Substitutions in a minibinder against FliT

The target was protein FliT from Andreprevotia.

Target sequence: MAVPDVSIIVQAMHALAARFNEAVSRGDWQAVFDAMPQWQVLQGQLRDIDWQAMAPAQRDALAQSLRNLQTLVDGLAEHAEAWRPELAALLQGSTTSSKLQQAYR

Starting binder sequence: MTKEELLELLEELEEYMRERKKLSREIAEEIRESGGASEDARNVVKIYFMMNKNFEKAFDILKKAIKA

Folding the sequences together gives this model.
């Protein structure tokens, strides 16, 4: 029975999340959606890890990789939070010239 | 690193993801209330929510595998 190396799985997840951050920064939403099945495959492989077979060095590498993933989550958060000022402005005022133009025309 | 130390890290990361999921839900609600948010804003928040949920699930899977 071949048990995947957890560090390889998590490193691949890190690389994929970095690709998601890059795609978001350039507005390529479809690249993220297209690659999501790859994330699901990697996530599923985590269920097969034989924890008791892991050496202490593998545990340390896993912990470091998990902390590195947190940085990528922060990047996505920054992209989403950047929209809050625009959303606040929309909530405070909603009059649009096109609605008035349509009604007037 | 001990088993207990790794489990503690995963619990810490799960709590972090729950806070991020709450934040993403707040932003999504602001989008819904605004009525005029751009497609770009909707997609960014959708991706942010999806990734928060995905990471939370991954950490839960690892935690359960370690506890087994």
């Amino acid at each position: 029975m071949a048990v995947p190396d957890v560090s390889i799985i998590v490193q691949a997840m890190h690389a994929l999340a970095a690709r998601f951050n890059e795609a978001v920064s350039r507005g390529d939403w479809q690249a993220v959606f297209d690659a999501m099945p790859q994330w699901q495959v990697l996530q599923g492989q985590l269920r097969d890890i034989d924890w008791q077979a892991m050496a202490p060095a593998q545990r340390d590498a896993l912990a470091q990789s998990l902390r590195n993933l947190q940085t990528l989550v922060d990047g996505l958060a920054e992209h989403a939070e950047a929209w809050r000022p625009e959303l606040a402005a929309l909530l405070q005022g909603s009059t649009t010239s096109s609605k008035l133009q349509q009604a007037y025309r | 690193m001990t088993k207990e130390e790794l489990l503690e890290l995963l619990e810490e990361l799960e709590e972090y993801m729950r806070e991020r999921k709450k934040l993403s839900r707040e932003i999504a609600e602001e989008i819904r209330e605004s009525g005029g948010a751009s497609e770009d804003a909707r997609n960014v928040v959708k991706i942010y929510f999806m990734m928060n949920k995905n990471f939370e699930k991954a950490f839960d899977i690892l935690k359960k595998a370690i506890k087994a």

All structures and outcomes described here were computed, and none was tested by experiment.

The first trial combined Y48N/M51K/K57S/L62G in the binder's second helix. Tyr48 had rested on the target's Leu76, Ala77 and Ala80, Met51 on its Phe20, Trp39 and Leu76, Lys57 on its Gln43 near Arg47, and Leu62 on its Leu46. The set was predicted to be strongly deleterious, so the starting design remained the reference, the best design so far. No reliable pose emerged, probably because three hydrophobic contacts were stripped at once.

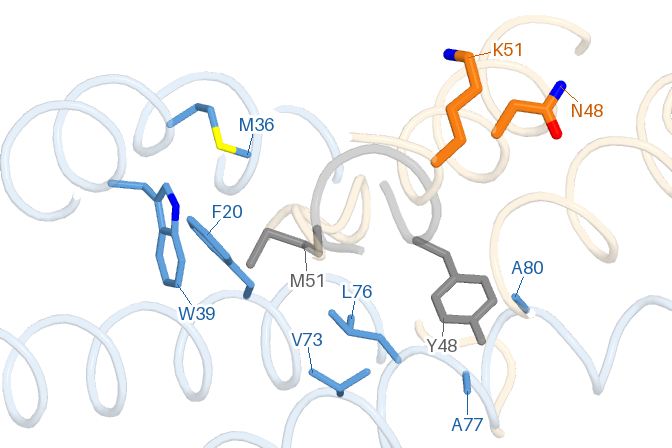
Y48N and M51K laid onto the earlier pose near target Phe20, Trp39, Leu76 and Ala80, with old side chains gray, new ones orange and target residues blue. The close-ups each come from a single predicted structure, whose polar contacts are dashed; a bond that most other predictions lack is treated as absent in the text.

Next came A58T, at a second-helix alanine that lay against the target's Gln43. This was predicted to be beneficial and was carried into the reference. Thr58 reached the target's Met13 and hydrogen-bonded to its Trp39 and Gln43. Threonine offers both a methyl and a hydroxyl, which apparently suited this partly polar site.

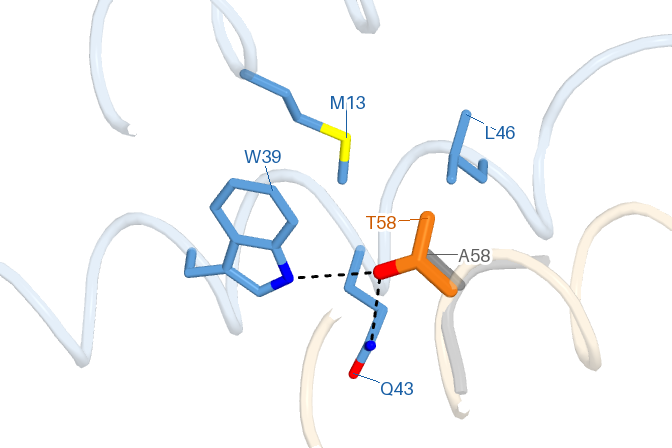
A58T beside target Met13, Trp39, Gln43 and Leu46.

F55R replaced a second-helix ring that sat among the target's Trp39, Leu69 and Val73. The prediction was strongly deleterious. Arg55 touched the target's Gln70 and Val73 but left Trp39 and Leu69, suggesting that a flexible, charged side chain was a poor fit for this hydrophobic patch.

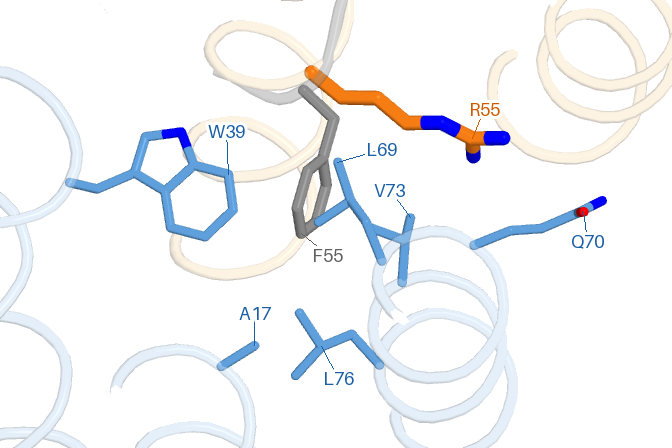
F55R with target Trp39, Leu69, Gln70 and Val73.

L9F/N43F changed one residue in each helix. Leu9 had touched the target's Ala63 and Arg67, and Asn43 its Trp29 and Phe33. Predicted to be beneficial, the pair joined Thr58 in the reference. Both rings kept the old partners, while Phe9 added the target's Leu66 and Phe43 its Gln30. Broader nonpolar coverage was the likely gain, although either substitution could have supplied it.

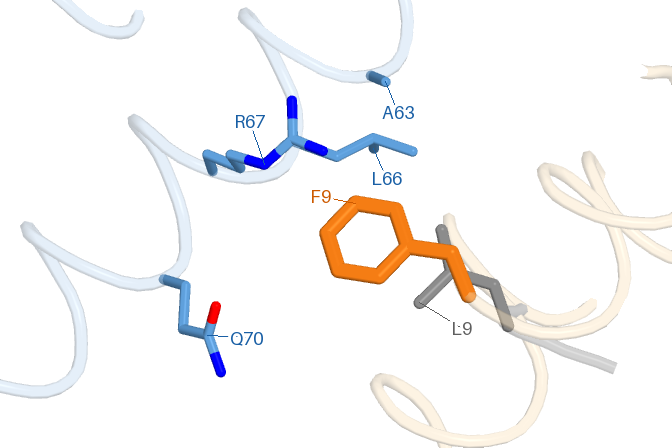
L9F against target Ala63, Leu66, Arg67 and Gln70.

In the second helix, V44S altered a valine in contact with the target's Trp29 and His79. It was predicted to be deleterious. Ser44 gave up both contacts and formed a hydrogen bond to the target's Trp83, which in this setting seemed not to repay the lost packing.

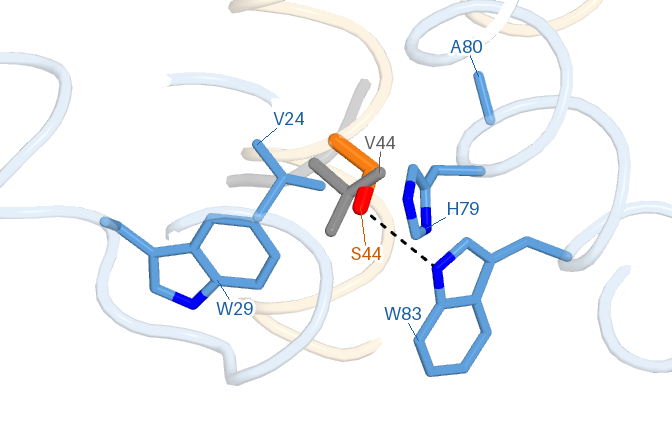
V44S near target Trp29, His79 and Trp83.

L23S shortened a first-helix leucine that leaned on the target's Glu81. The predicted effect was strongly deleterious. Ser23 found no lasting partner, the binder shifted, and the salt bridge from its Glu26 to the target's Arg84 disappeared. The leucine's bulk may have helped seat this stretch of helix.

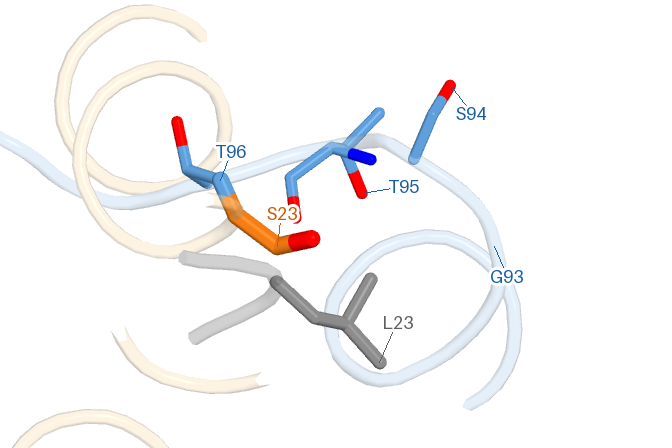
L23S, with the old binder laid onto the new pose, near target Gly93, Ser94, Thr95 and Thr96.

G35Y put a ring in the loop between the binder's helices, where the glycine had no persistent target contact. This was predicted to be highly deleterious. Tyr35 made no such contact either, so direct interactions did not explain the result. The turn may have depended on backbone angles that glycine adopts easily.

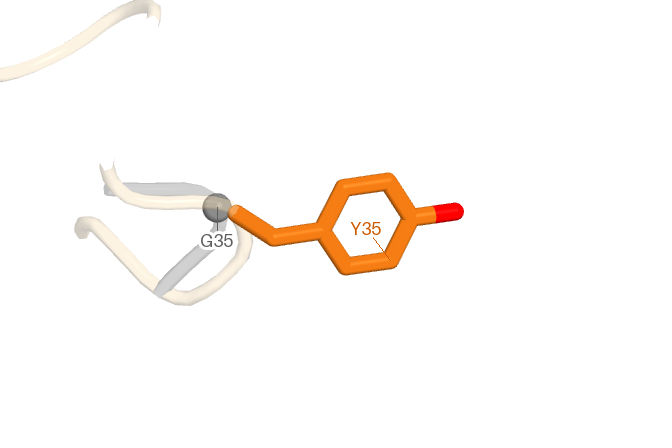
G35Y, with the old binder laid onto the new pose and no target residue close enough to draw.

F9W/M51F enlarged two interface residues. Phe9 had covered the target's Ala63, Leu66 and Arg67, and Met51 its Phe20, Met36, Leu72 and Leu76. Together they were predicted to be strongly deleterious. Trp9 kept the same partners and Phe51 traded the target's Leu72 for Val73, but the pose moved and the binder's Met1 lost its backbone hydrogen bonds. One or both larger rings may have been hard to accommodate.

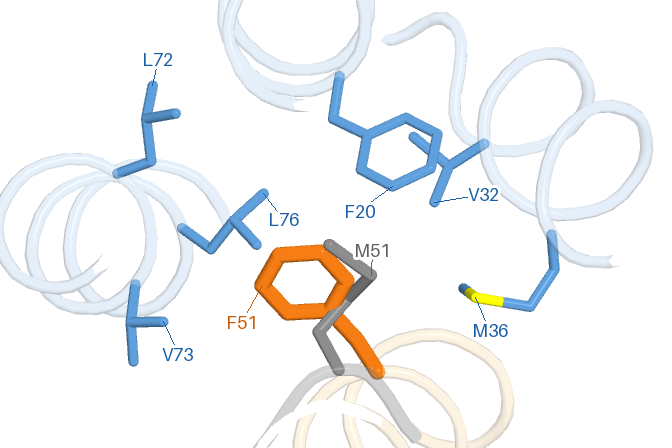
M51F among target Phe20, Met36, Leu72, Val73 and Leu76.

F9D/I27V changed the same phenylalanine along with Ile27, which met the target's Ala80 and Arg84 farther along the first helix. A strongly deleterious effect was predicted, and the binder could not be placed with confidence. A carboxylate beside the target's Leu66 was a plausible cause, even with Arg67 nearby, but the shorter valine could also have contributed.

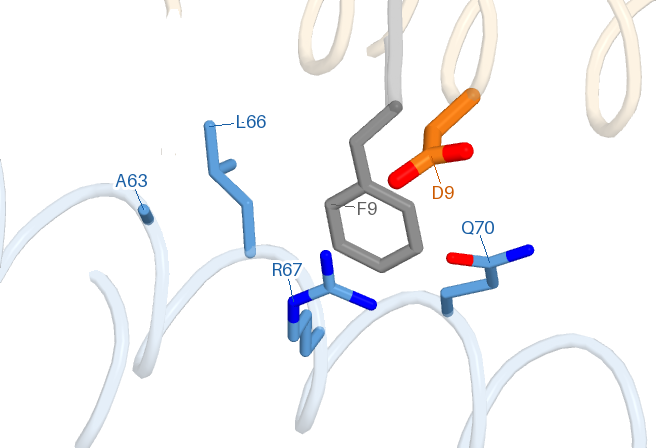
F9D with target Ala63, Leu66, Arg67 and Gln70.

T58A removed the threonine that hydrogen-bonded to the target's Trp39 and Gln43. The reversion was predicted to be strongly deleterious and gave no dependable pose. That supported a role for the hydrogen bonds, though it left the size of the loss unexplained, since the starting design had docked with alanine here.

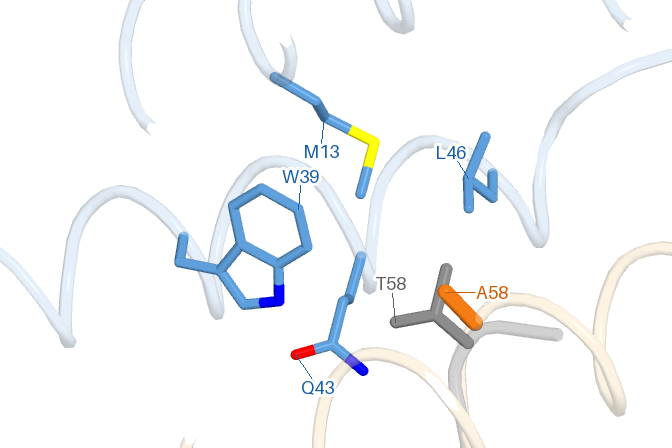
T58A beside target Met13, Trp39, Gln43 and Leu46.

Near the end of the second helix, A65M lengthened an alanine that touched the target's Trp51. The substitution was predicted to be deleterious. Met65 kept that contact and reached the target's Arg47, while the binder's Tyr16, Arg20 and Leu23 each lost an interaction. Extra bulk here may have disturbed the seating of the other helix.

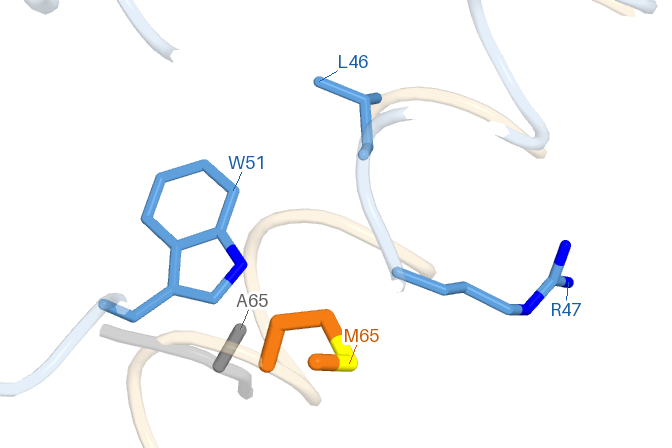
A65M near target Leu46, Arg47 and Trp51.

K3Y/R20L/M50L/A65I spanned both helices. Lys3 had only grazed the target's Gln52 and Arg59, while Arg20 lay on its Val73 and formed a salt bridge with its Asp74. Met50 had contacted the target's Phe33 and Met36, and Ala65 its Trp51. The combination was predicted to be highly deleterious. With no trustworthy pose to inspect, leaving Asp74 without that charged partner was just one possible cause.

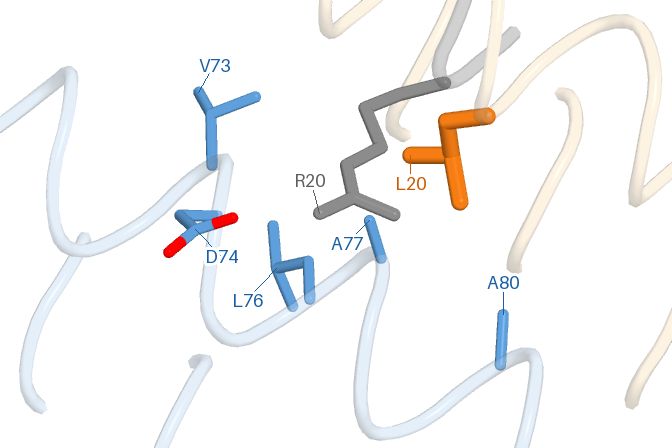
R20L with target Val73, Asp74 and Ala77.

L62F enlarged a second-helix leucine nestled against the target's Leu46 and Trp51. It was predicted to be strongly deleterious. The ring kept both partners and added the target's Val10, Leu62 and Leu66, yet the binder's Tyr16 and Asp40 lost contacts elsewhere. Phenylalanine was probably too bulky to fit without straining the rest of the interface.

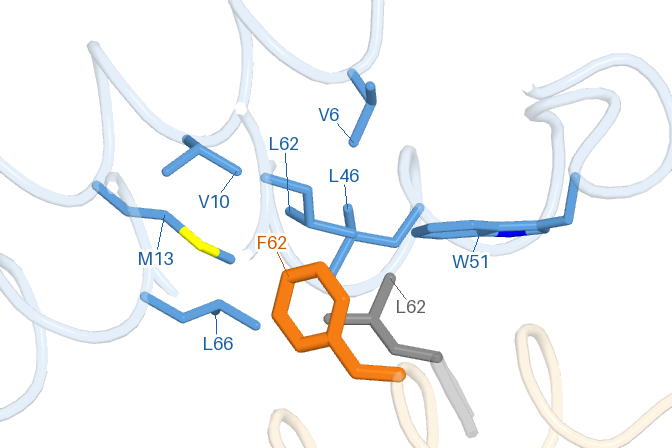
L62F among target Val10, Leu46, Trp51, Leu62 and Leu66.

The next trial made E33K/V44A/F55H/F59L. Glu33, in the first helix, had brushed the target's Leu91, and Val44 had met its Trp29 and His79. Phe55 had lain on the target's Trp39, Leu69, Leu72 and Val73, and Phe59 on its Leu66 and Leu69. The predicted outcome was strongly deleterious. Lys33 had no stable partner, Ala44 kept only Trp29 and Leu59 only Leu66, while His55 left Leu72 and Val73 and hydrogen-bonded to the target's Gln70. Thinner hydrophobic packing was the likely cost, with no single substitution identifiable as the cause.

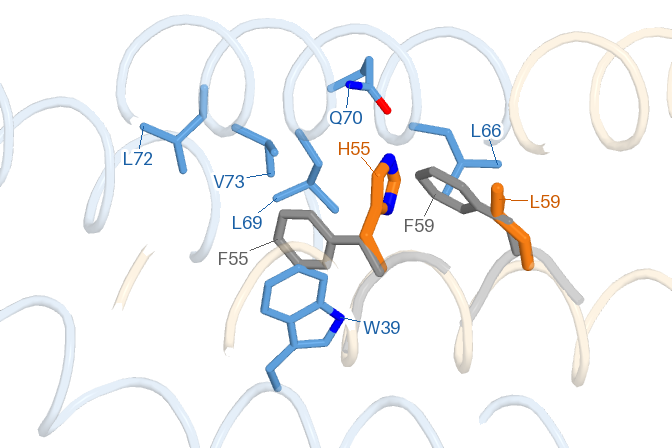
F55H and F59L with target Trp39, Leu66, Leu69, Gln70 and Val73.

L23E placed a charge where the binder's leucine had rested on the target's Glu81. This was predicted to be deleterious. Glu23 exchanged that contact for a salt bridge with the target's Arg84. As with serine, the result suggested a preference for nonpolar bulk here, with glutamate's length and ion pair perhaps limiting the damage.

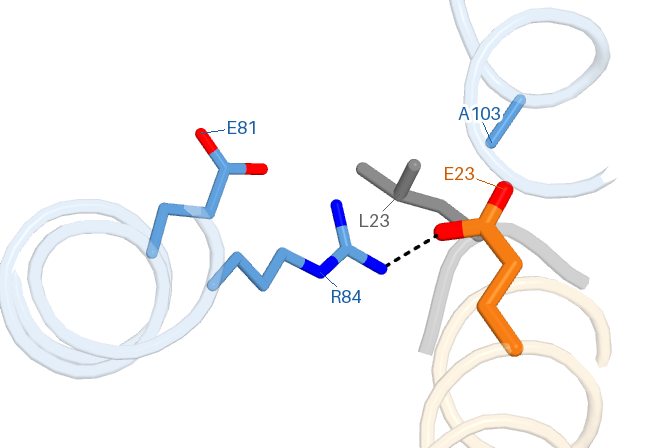
L23E near target Glu81 and Arg84.

K67L changed a lysine near the binder's C-terminus that made only glancing contact with the target's Gln52. The prediction was strongly deleterious. Leu67 formed no lasting contact, and the few losses elsewhere did not readily account for so large an effect.

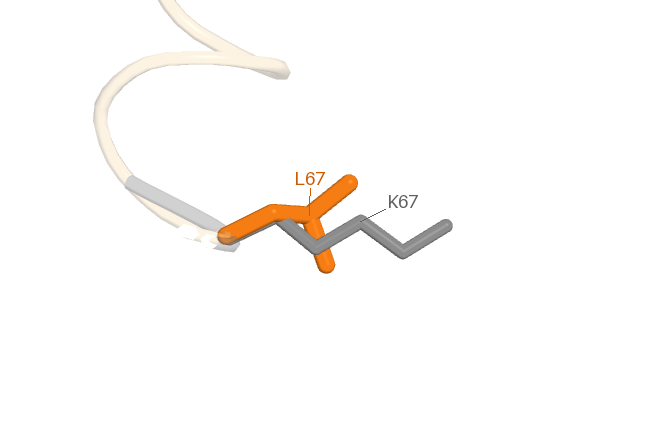
K67L, with no target residue close enough to draw.

T2D/F9Y/G35Q/D40V involved both loops and helices. Thr2 had skimmed the target's Arg59, Phe9 had covered its Ala63, Leu66 and Arg67, and Asp40 had touched its Trp83, while Gly35 had no regular partner. These substitutions were predicted to be highly deleterious. Tyr9 gained a hydrogen bond to the target's Gln70 but lost Ala63, and the other three made no persistent contact. Replacing the loop glycine may again have mattered, though its share could not be separated.

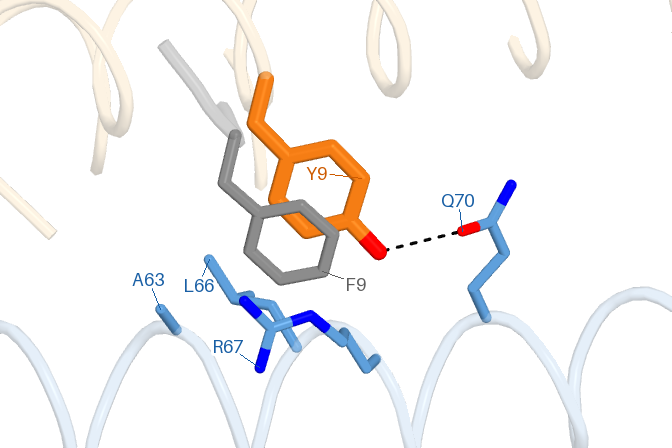
F9Y against target Ala63, Leu66, Arg67 and Gln70.

R20H/V44S/L62I/A65G revisited four sites. Arg20 had engaged the target's Val73 and Asp74, Val44 its Trp29 and His79, Leu62 its Leu46 and Trp51, and Ala65 its Trp51. The set was predicted to be strongly beneficial and became the reference. His20 stayed on Val73 and hydrogen-bonded to Asp74, and Ile62 added the target's Leu66 to its partners. The backbone of Gly65 hydrogen-bonded to the target's Gln52. Ser44 this time kept Trp29 and bonded to the backbone of His79. Smaller or reshaped side chains may have let the helices settle more closely. Since V44S alone had been predicted to be deleterious, its neighbours in the set either changed its effect or outweighed it.

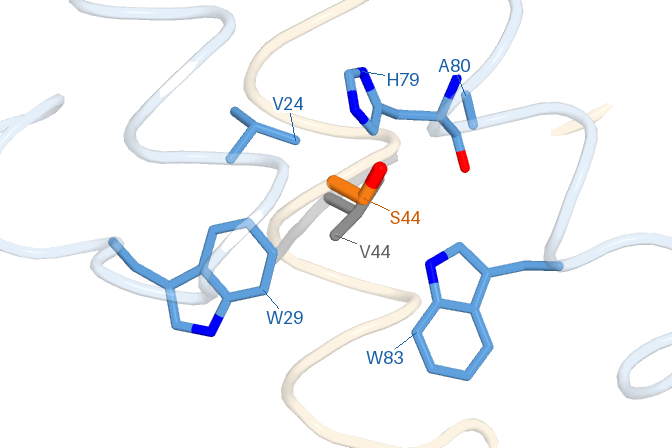
V44S with target Val24, Trp29, His79, Ala80 and Trp83.

That design was the best overall. It carried L9F/R20H/N43F/V44S/A58T/L62I/A65G, which together were predicted to be strongly beneficial relative to the start, and its interface was modelled with confidence.

Final binder sequence: MTKEELLEFLEELEEYMREHKKLSREIAEEIRESGGASEDARFSVKIYFMMNKNFEKTFDIIKKGIKA

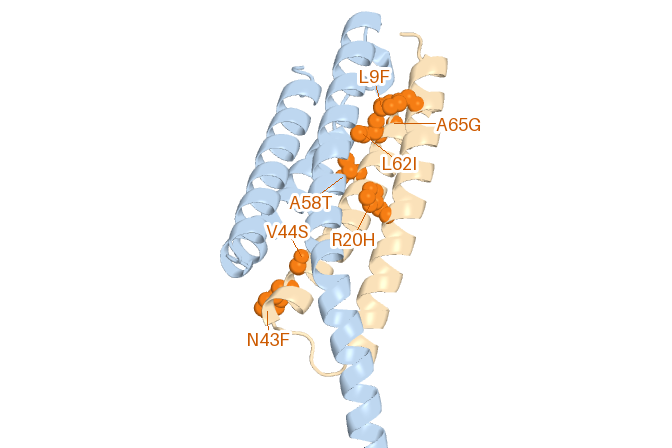
The final complex, with the target pale blue, the binder pale orange and side chains that differ from the start shown as orange spheres.

The predictions favored a binder that laid a largely hydrophobic face, built from both helices, along FliT. In the second helix, Ile47, Tyr48, Met50, Met51, Phe55 and Phe59 covered a surface including the target's Trp29, Phe33, Met36, Trp39, Leu66, Leu69 and Leu76. Phenylalanines at binder positions 9 and 43 were favored as a pair, and leucine at 23 was preferred to serine or glutamate. Position 62 did best with a medium-sized aliphatic side chain facing the target's Leu46 and Trp51.

Among polar residues, the clearest preference was for threonine at binder position 58, bonding to the target's Trp39 and Gln43. The best design also offered Tyr16 and His20 to the target's Asp74, and Glu26 and Glu30 to its Arg84. His20, Ser44, Ile62 and Gly65 were supported only as a group. The predictions argued against a charge at binder position 55, added bulk at 62 or 65, tyrosine in place of the loop's Gly35 and leucine in place of Lys67, even though those last two positions scarcely met the target.